Target, crystal protein ET79 from Nectriaceae: MSPSRSTNITIINNTTLTLTLQSSELDDGIWSQGLSPMTTLGPDSQGTCQAESAGILTGDAGSLAYTSSAGTFTFSFDDPYKGSNSYSQSAPSGYTISRSGGGGDNAGVTWIITSD

Starting antibody Fv: VH: QVQLQQSDAELVKPGASVKISCKASGYNFTNHYMHWAKQKPEQGLEWIGYIYAGDDEIKYNEKFKGKATLTADKSSSTAYMQLNSLTSEDSAVYFCKRDDWFHWGQGTTLTVSS VL: DIQMTQSPASLSVSVGETVTITCRASENIYNAVAWYQQKQGKSPQLLVYAANNLKDGVPSRFSGSGSGTQYSLKINSLQSEDFGSYYCQHAYDLPLTFGGGTRLEIK

Structure prediction before any mutation:
Amino acid sequence: MSPSRSTNITIINNTTLTLTLQSSELDDGIWSQGLSPMTTLGPDSQGTCQAESAGILTGDAGSLAYTSSAGTFTFSFDDPYKGSNSYSQSAPSGYTISRSGGGGDNAGVTWIITSD
Amino acid sequence: QVQLQQSDAELVKPGASVKISCKASGYNFTNHYMHWAKQKPEQGLEWIGYIYAGDDEIKYNEKFKGKATLTADKSSSTAYMQLNSLTSEDSAVYFCKRDDWFHWGQGTTLTVSS
Amino acid sequence: DIQMTQSPASLSVSVGETVTITCRASENIYNAVAWYQQKQGKSPQLLVYAANNLKDGVPSRFSGSGSGTQYSLKINSLQSEDFGSYYCQHAYDLPLTFGGGTRLEIK
């Protein structure tokens, strides 16, 4: 059965930091098979994961937290069955996270981390 | 974090009506369905219906049509369930839950006693 | 309506034993099933979602399995805090329906 909602997440680490997964939490849905959150994002690297809906009238939602020598980076998503998608992110001092994409039922969202 | 806070327990007489509330926080209330369930100790859990607060889309389990009325108040992020023409068969714990597996209210105990 | 037939209705077991609780759906539910633990006077607490995904924070002695119409919750090396009631619930179609429950008592 194909999911009615999915969020494909790409995180691009354009820094010299190594990011290590501290937590991955779902408020709705499941992580797609073979597309669980990446455990490490090295300097100048990127990774991809995907969440998807797994029940009637449901979407996917959750958050990721990565630790680094500079502090914690967070990424949050909510791709509801009905209504607008929403996203948020936070970065420690000295760094910026930008976001692109993220629309639609089967969304593709990209977060890019850069040094200030 | 998602939280669902229900109103306090109710003790009511047969024939009365009651309105149970479920206040939501930690998420966009109008972008998620709110479901309700009834639990009697000997009969387990039964789904009552849902409301989508964004546009008031409502669906009832056929067993509860005429018994339950679901509403939502966007400004207070609160869902309500009214139960009418109460009998002892309506004595139960009632839960609200979000349109996921994860988030349930704490439950509201309704006792219908003559 | 999809009927969820849960068994056994009750169990009395010793700490350290392995317990399996089953739910049979009246039609294929494509893994859209959750398992809940409920303590007296409390709301259901999610253990397993989408058949075999363990909720964060739930002890690894809990696991879910199954597909199609047959699903199970397994508790390895039962602990005293595991007593209570257990329910399956499908989320494949409306109406949402629950298994009849399993009361787990520790000897």
């Amino acid at each position: 059965m194909s999911p009615s909602r999915s969020t494909n997440i790409t995180i691009i680490n354009n820094t010299t930091l190594t990011l290590t997964l501290q937590s991955s939490e779902l408020d709705d849905g499941i992580w797609s098979q073979g597309l669980s959150p990446m455990t490490t994002l090295g300097p100048d690297s990127q990774g991809t994961c995907q969440a998807e809906s797994a029940g009637i009238l449901t979407g996917d939602a959750g958050s990721l937290a990565y630790t680094s020598s500079a502090g914690t980076f967070t990424f949050s998503f909510d791709d509801p069955y009905k209504g607008s998608n929403s996203y948020s992110q936070s970065a420690p001092s000295g760094y910026t996270i930008s976001r692109s994409g993220g629309g639609g039922d089967n969304a593709g969202v990209t977060w890019i981390i850069t040094s200030d | 974090q998602v939280q669902l806070q229900q109103s306090d327990a109710e003790l009511v007489k047969p024939g009365a009506s009651v309105k149970i509330s479920c206040k939501a926080s930690g998420y966009n209330f109008t972008n998620h369905y709110m479901h309700w369930a009834k639990q009697k100790p000997e009969q387990g859990l039964e789904w009552i219906g849902y409301i989508y607060a964004g546009d008031d889309e409502i669906k009832y389990n056929e067993k509860f049509k005429g018994k339950a009325t679901l509403t939502a108040d966007k400004s207070s992020s609160t869902a309500y369930m009214q139960l009418n023409s109460l009998t002892s068969e309506d004595s139960a714990v009632y839960f609200c839950k979000r349109d996921d597996w994860f988030h349930w209210g704490q439950g509201t105990t309704l006792t219908v006693s003559s | 309506d999809i009927q969820m037939t849960q068994s056994p209705a009750s169990l009395s077991v010793s700490v350290g034993e392995t317990v399996t609780i089953t739910c049979r759906a009246s039609e294929n539910i494509y893994n859209a099933v959750a398992w809940y633990q409920q303590k007296q006077g409390k709301s259901p607490q999610l253990l397993v979602y989408a058949a075999n995904n363990l909720k964060d924070g739930v002890p690894s002695r809990f696991s879910g399995s199954g597909s199609g119409t047959q699903y199970s919750l397994k508790i390895n090396s039962l602990q005293s805090e595991d007593f209570g009631s257990y329910y399956c619930q499908h989320a494949y179609d409306l109406p949402l329906t629950f298994g009849g429950g399993t009361r787990l008592e520790i000897k």

The site consists mostly of target loops. An acidic stretch at D27 and D28 faces heavy CDR-H3, a largely nonpolar loop from A54 to T58 meets both antibody chains, and the segment from D78 to S84 faces heavy CDR-H1 and CDR-H2. Numbering is sequential along each chain. All structures and binding outcomes here are computed predictions, and none comes from an experiment.

## Heavy H32→V

The substitution H32→V in heavy CDR-H1 is predicted to impair binding severely. In the starting design, which is the first parent, the histidine hydrogen-bonds to target D78. Valine has no polar group to do this, a likely reason for the loss, although the mutant cannot be placed reliably on the target. H32 stays.

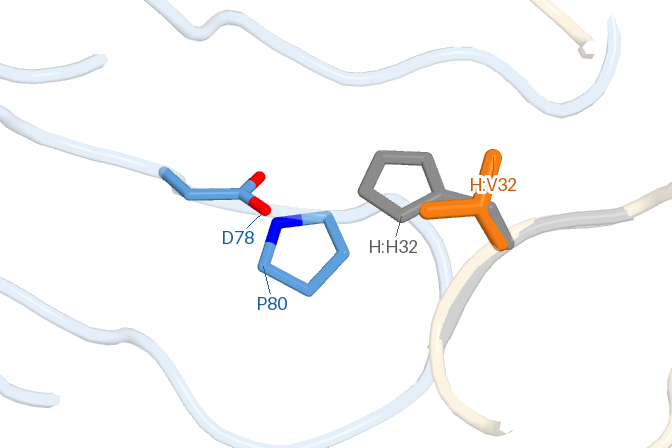
Heavy H32→V laid onto the parent's pose, with the old side chain gray, the new one orange, and target D78 and P80 blue. Here and below, any dashes link polar atoms that lie close in one sampled model; the text follows the consensus of the predictions, so the two can differ.

## Light A32→L

In light CDR-L1, A32→L is predicted to improve binding. Alanine only grazes target A54, whereas leucine rests against both A54 and G55. These small residues leave the loop's surface accessible, and a longer nonpolar side chain probably fills the space beside them. This mutant becomes the parent.

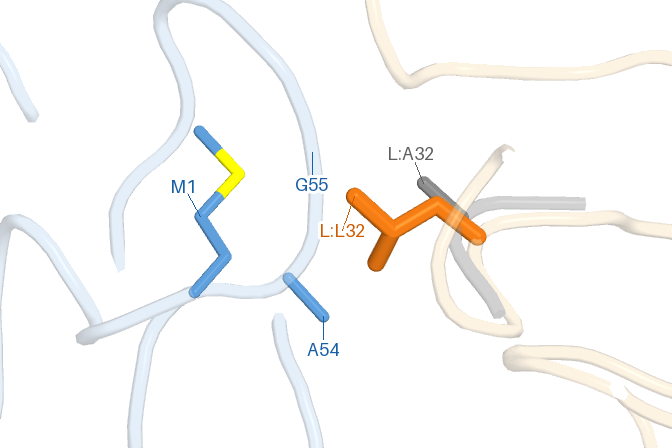
Light A32→L with target M1, A54 and G55.

## Heavy D99→E

Predicted binding improves greatly with D99→E in heavy CDR-H3. Both acids lie near the like charge of target D28, but glutamate, one methylene longer, also reaches target T58. That reach may explain the gain, which comes even though heavy Y33 loses contact with target K82 and heavy Y52 loses a hydrogen bond to the target G83 backbone. E99 is carried forward.

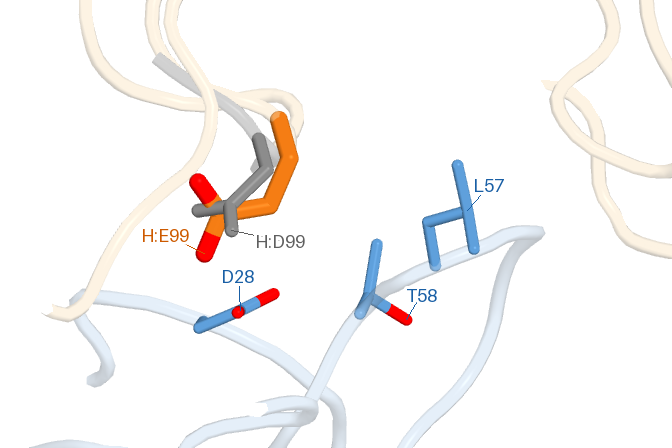
Heavy D99→E with target D28, L57 and T58.

## Light Y30→H

Y30→H in light CDR-L1 leaves predicted binding about the same. Tyrosine lies against target M1, while the smaller histidine makes no lasting contact, suggesting that this interaction contributes little. The parent keeps Y30.

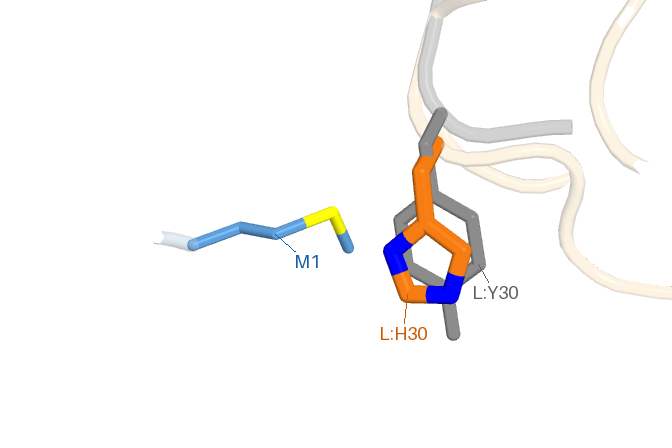
Light Y30→H with target M1.

## Heavy E99→W

Back in heavy CDR-H3, E99→W is predicted to impair binding sharply. Tryptophan removes the like charge near target D28, keeps contact with T58, adds I56 and L57, and hydrogen-bonds to the I56 backbone. These contacts look favorable and do not explain the result. Perhaps the rigid ring strains a space that suits a slender, flexible side chain. E99 remains.

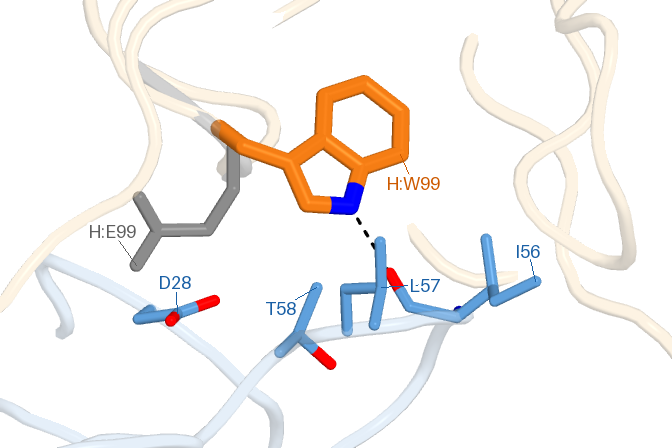
Heavy E99→W with target D28, I56, L57 and T58.

## Heavy Y52→L

The heavy CDR-H2 substitution Y52→L is predicted to impair binding. Tyrosine both leans on target K82 and hydrogen-bonds to its backbone. Leucine preserves the packing but cannot form the bond, so nonpolar contact alone seems insufficient here. Y52 is retained.

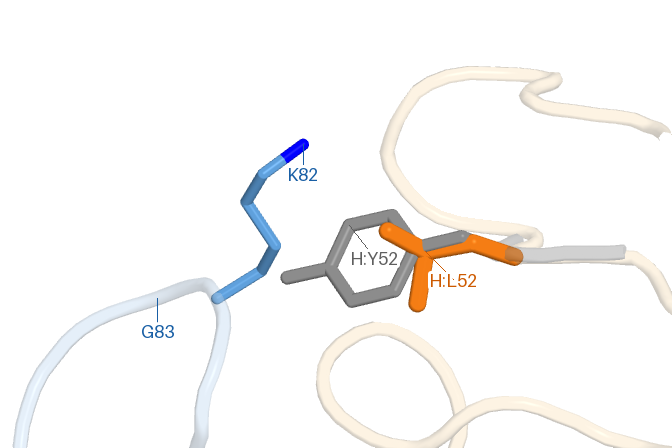
Heavy Y52→L with target K82 and G83.

## Heavy D100→Y

With D100→Y in heavy CDR-H3, predicted binding is essentially unchanged. Aspartate sits against target D27 and D28, while tyrosine turns to G55, I56 and T58 and hydrogen-bonds to the I56 backbone. Heavy R98 gains a salt bridge to target D28, but heavy E99 loses target T58 and light Y30 loses target M1. The gains and losses may cancel, and the parent stands.

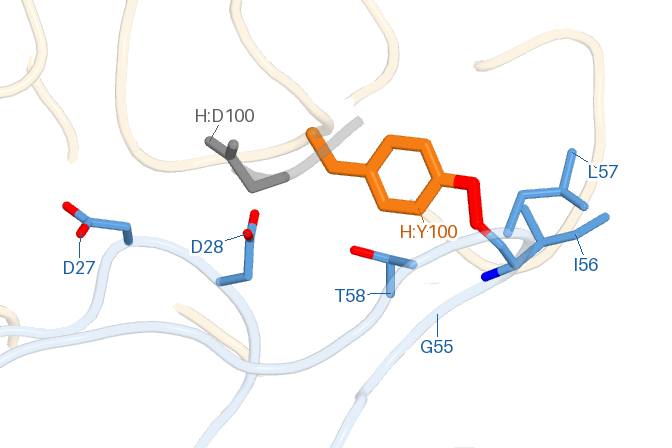
Heavy D100→Y with target D27, D28 and G55 through T58.

## Light D56→S

D56→S in light CDR-L2 is predicted to be neutral for binding. Either side chain only brushes target E25, probably too lightly for removal of the negative charge to matter. The substitution is not kept.

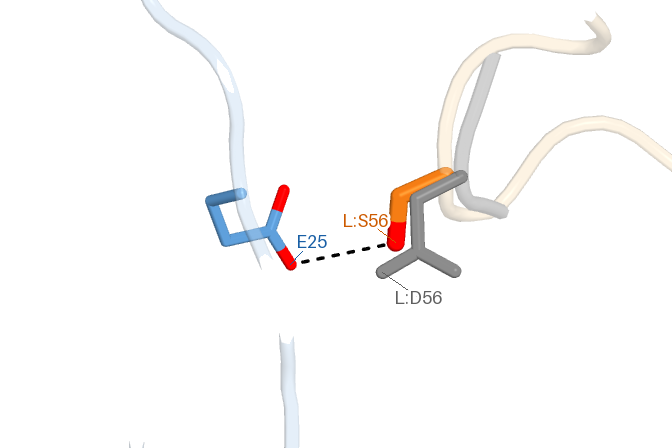
Light D56→S with target E25.

## Heavy Y50→T

Little change in binding is predicted for Y50→T in heavy CDR-H2. Tyrosine presses against target L57, which the shorter threonine hardly reaches. Heavy E99 picks up contact with that leucine, possibly compensating for the missing ring. The parent keeps Y50.

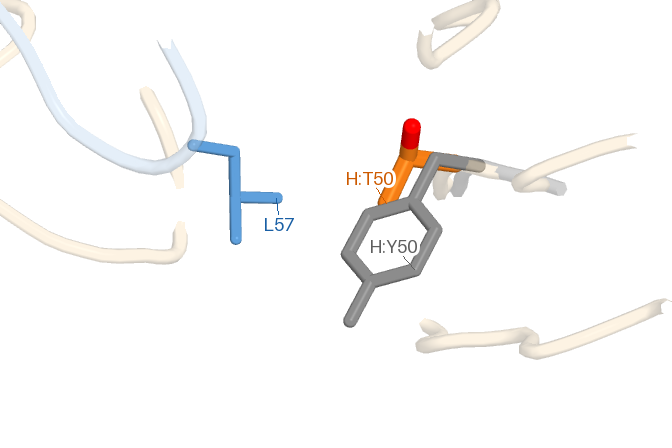
Heavy Y50→T with target L57.

## Light Y30→Q

The light CDR-L1 mutant Y30→Q is predicted to bind much like the parent. Glutamine takes over tyrosine's contact with target M1. Since histidine loses that contact at no evident cost, the position appears tolerant. Y30 stays.

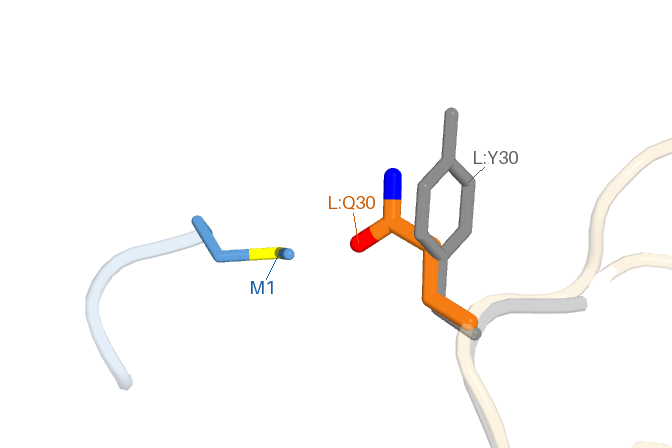
Light Y30→Q with target M1.

## Heavy Y33→F

Predicted binding holds steady with Y33→F in heavy CDR-H1. Phenylalanine keeps the ring's contacts with target L57 and Y81 and adds K82, while heavy Y52 regains its hydrogen bond to the target G83 backbone. The hydroxyl of heavy Y33 thus seems dispensable, but removing it offers no clear advantage, and the parent is unchanged.

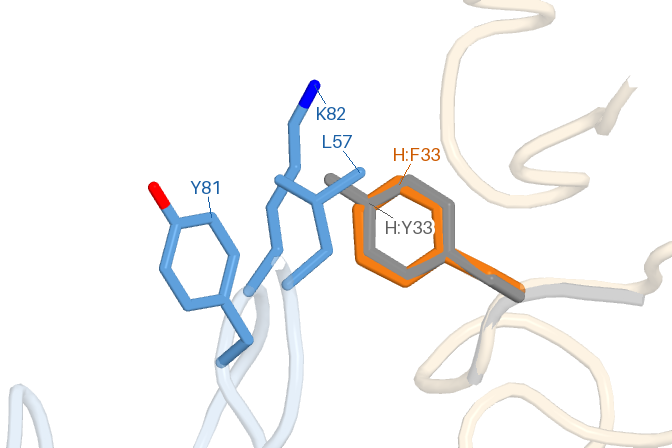
Heavy Y33→F with target L57, Y81 and K82.

## Heavy Y33→G

At the same heavy position, Y33→G is predicted to impair binding greatly. Glycine has no side chain to meet target L57 and Y81, and makes no stable contact. Heavy K59 now touches target L57, but is apparently a poor replacement for an aromatic ring against these hydrophobic residues. Y33 remains.

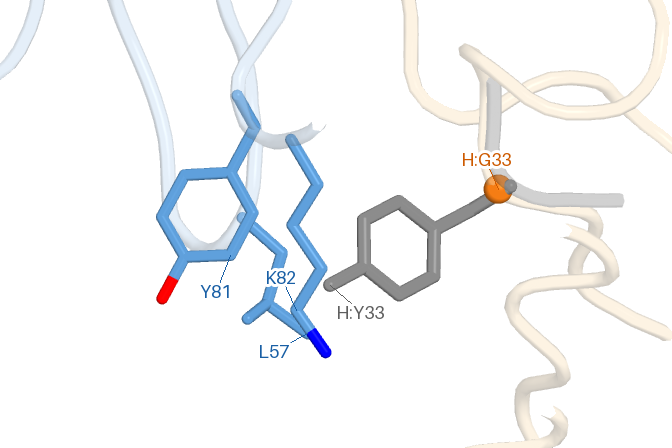
Heavy Y33→G with target L57, Y81 and K82.

## Heavy D100→G

D100→G in heavy CDR-H3 is predicted to improve binding. Aspartate lies against the acidic target residues D27 and D28, whereas glycine only skims D28 and T58. Relief of repulsion is plausible, yet tyrosine also removes the charge without a gain, so glycine's small size or backbone freedom probably matters too. This mutant becomes the parent.

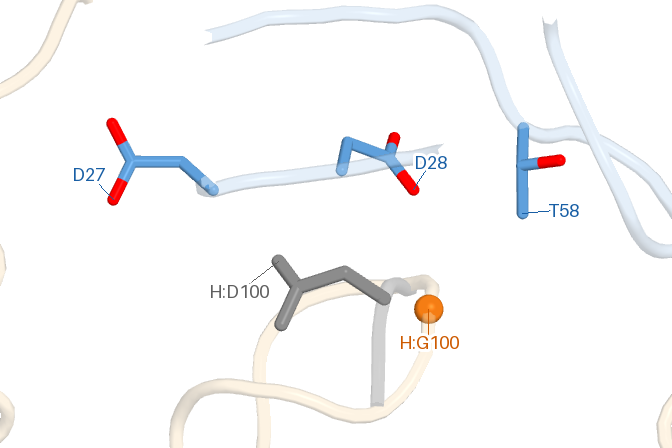
Heavy D100→G with target D27, D28 and T58.

## Heavy Y33→S

On the new parent, Y33→S in heavy CDR-H1 is predicted to impair binding. Serine fails to hold tyrosine's contacts with target L57 and Y81. Nearby, heavy Y52 shifts its hydrogen bond from the backbone of target K82 to that of L57, and heavy N31 loses contact with target G83. Together with the phenylalanine and glycine mutants, this points to the ring as the useful feature. Y33 is kept.

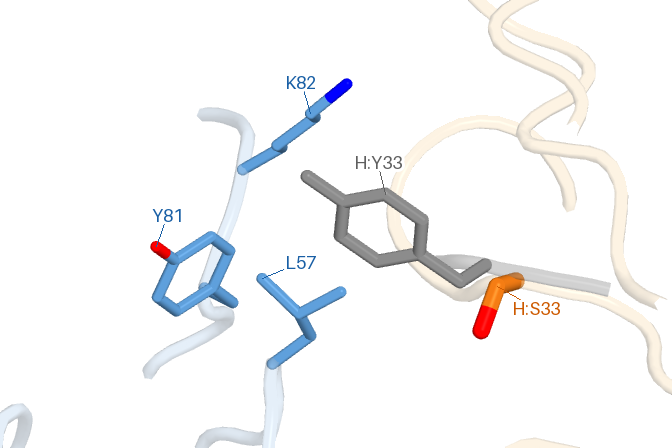
Heavy Y33→S with target L57, Y81 and K82.

## Light L32→F

L32→F in light CDR-L1 makes no appreciable difference to predicted binding. Phenylalanine covers target A54 and G55 as leucine does, and also reaches M1. As at light position 30, touching that methionine seems to add little. L32 stays.

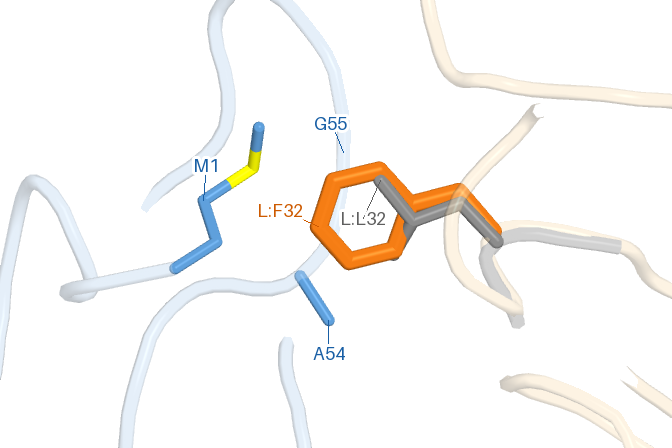
Light L32→F with target M1, A54 and G55.

## The final design and what the target favors

The best design carries light A32→L, heavy D99→E and heavy D100→G: VH: QVQLQQSDAELVKPGASVKISCKASGYNFTNHYMHWAKQKPEQGLEWIGYIYAGDDEIKYNEKFKGKATLTADKSSSTAYMQLNSLTSEDSAVYFCKREGWFHWGQGTTLTVSS VL: DIQMTQSPASLSVSVGETVTITCRASENIYNLVAWYQQKQGKSPQLLVYAANNLKDGVPSRFSGSGSGTQYSLKINSLQSEDFGSYYCQHAYDLPLTFGGGTRLEIK

It is predicted to bind far better than the starting Fv, and its interface is modelled with confidence.

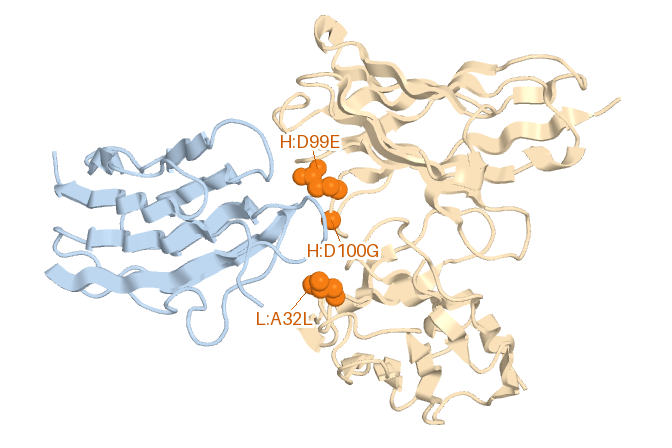
The final complex, with the target pale blue, the antibody pale orange, and side chains that differ from the start as orange spheres.

Along target D78 to S84, the predictions favor hydrogen-bonding side chains: heavy H32 for target D78, and heavy Y52 for the target K82 backbone. They also favor an aromatic ring, tyrosine or phenylalanine, at heavy 33 against target L57 and Y81. Heavy D55 and E57 form salt bridges with target K82, and heavy W101 and F102 rest on target A54 and L26 to D28 respectively, though no mutant tests these positions.

Beside target A54 and G55, the predictions prefer a sizeable hydrophobic residue at light 32, either leucine or phenylalanine. Near target D28 and T58, they prefer glutamate at heavy 99 and glycine at heavy 100. Light 30, light 56 and heavy 50 tolerate the substitutions tried. For predicted binding, the changes to avoid are tryptophan at heavy 99, a small residue at heavy 33, and aliphatic replacements that give up the hydrogen bonds at heavy 32 and 52.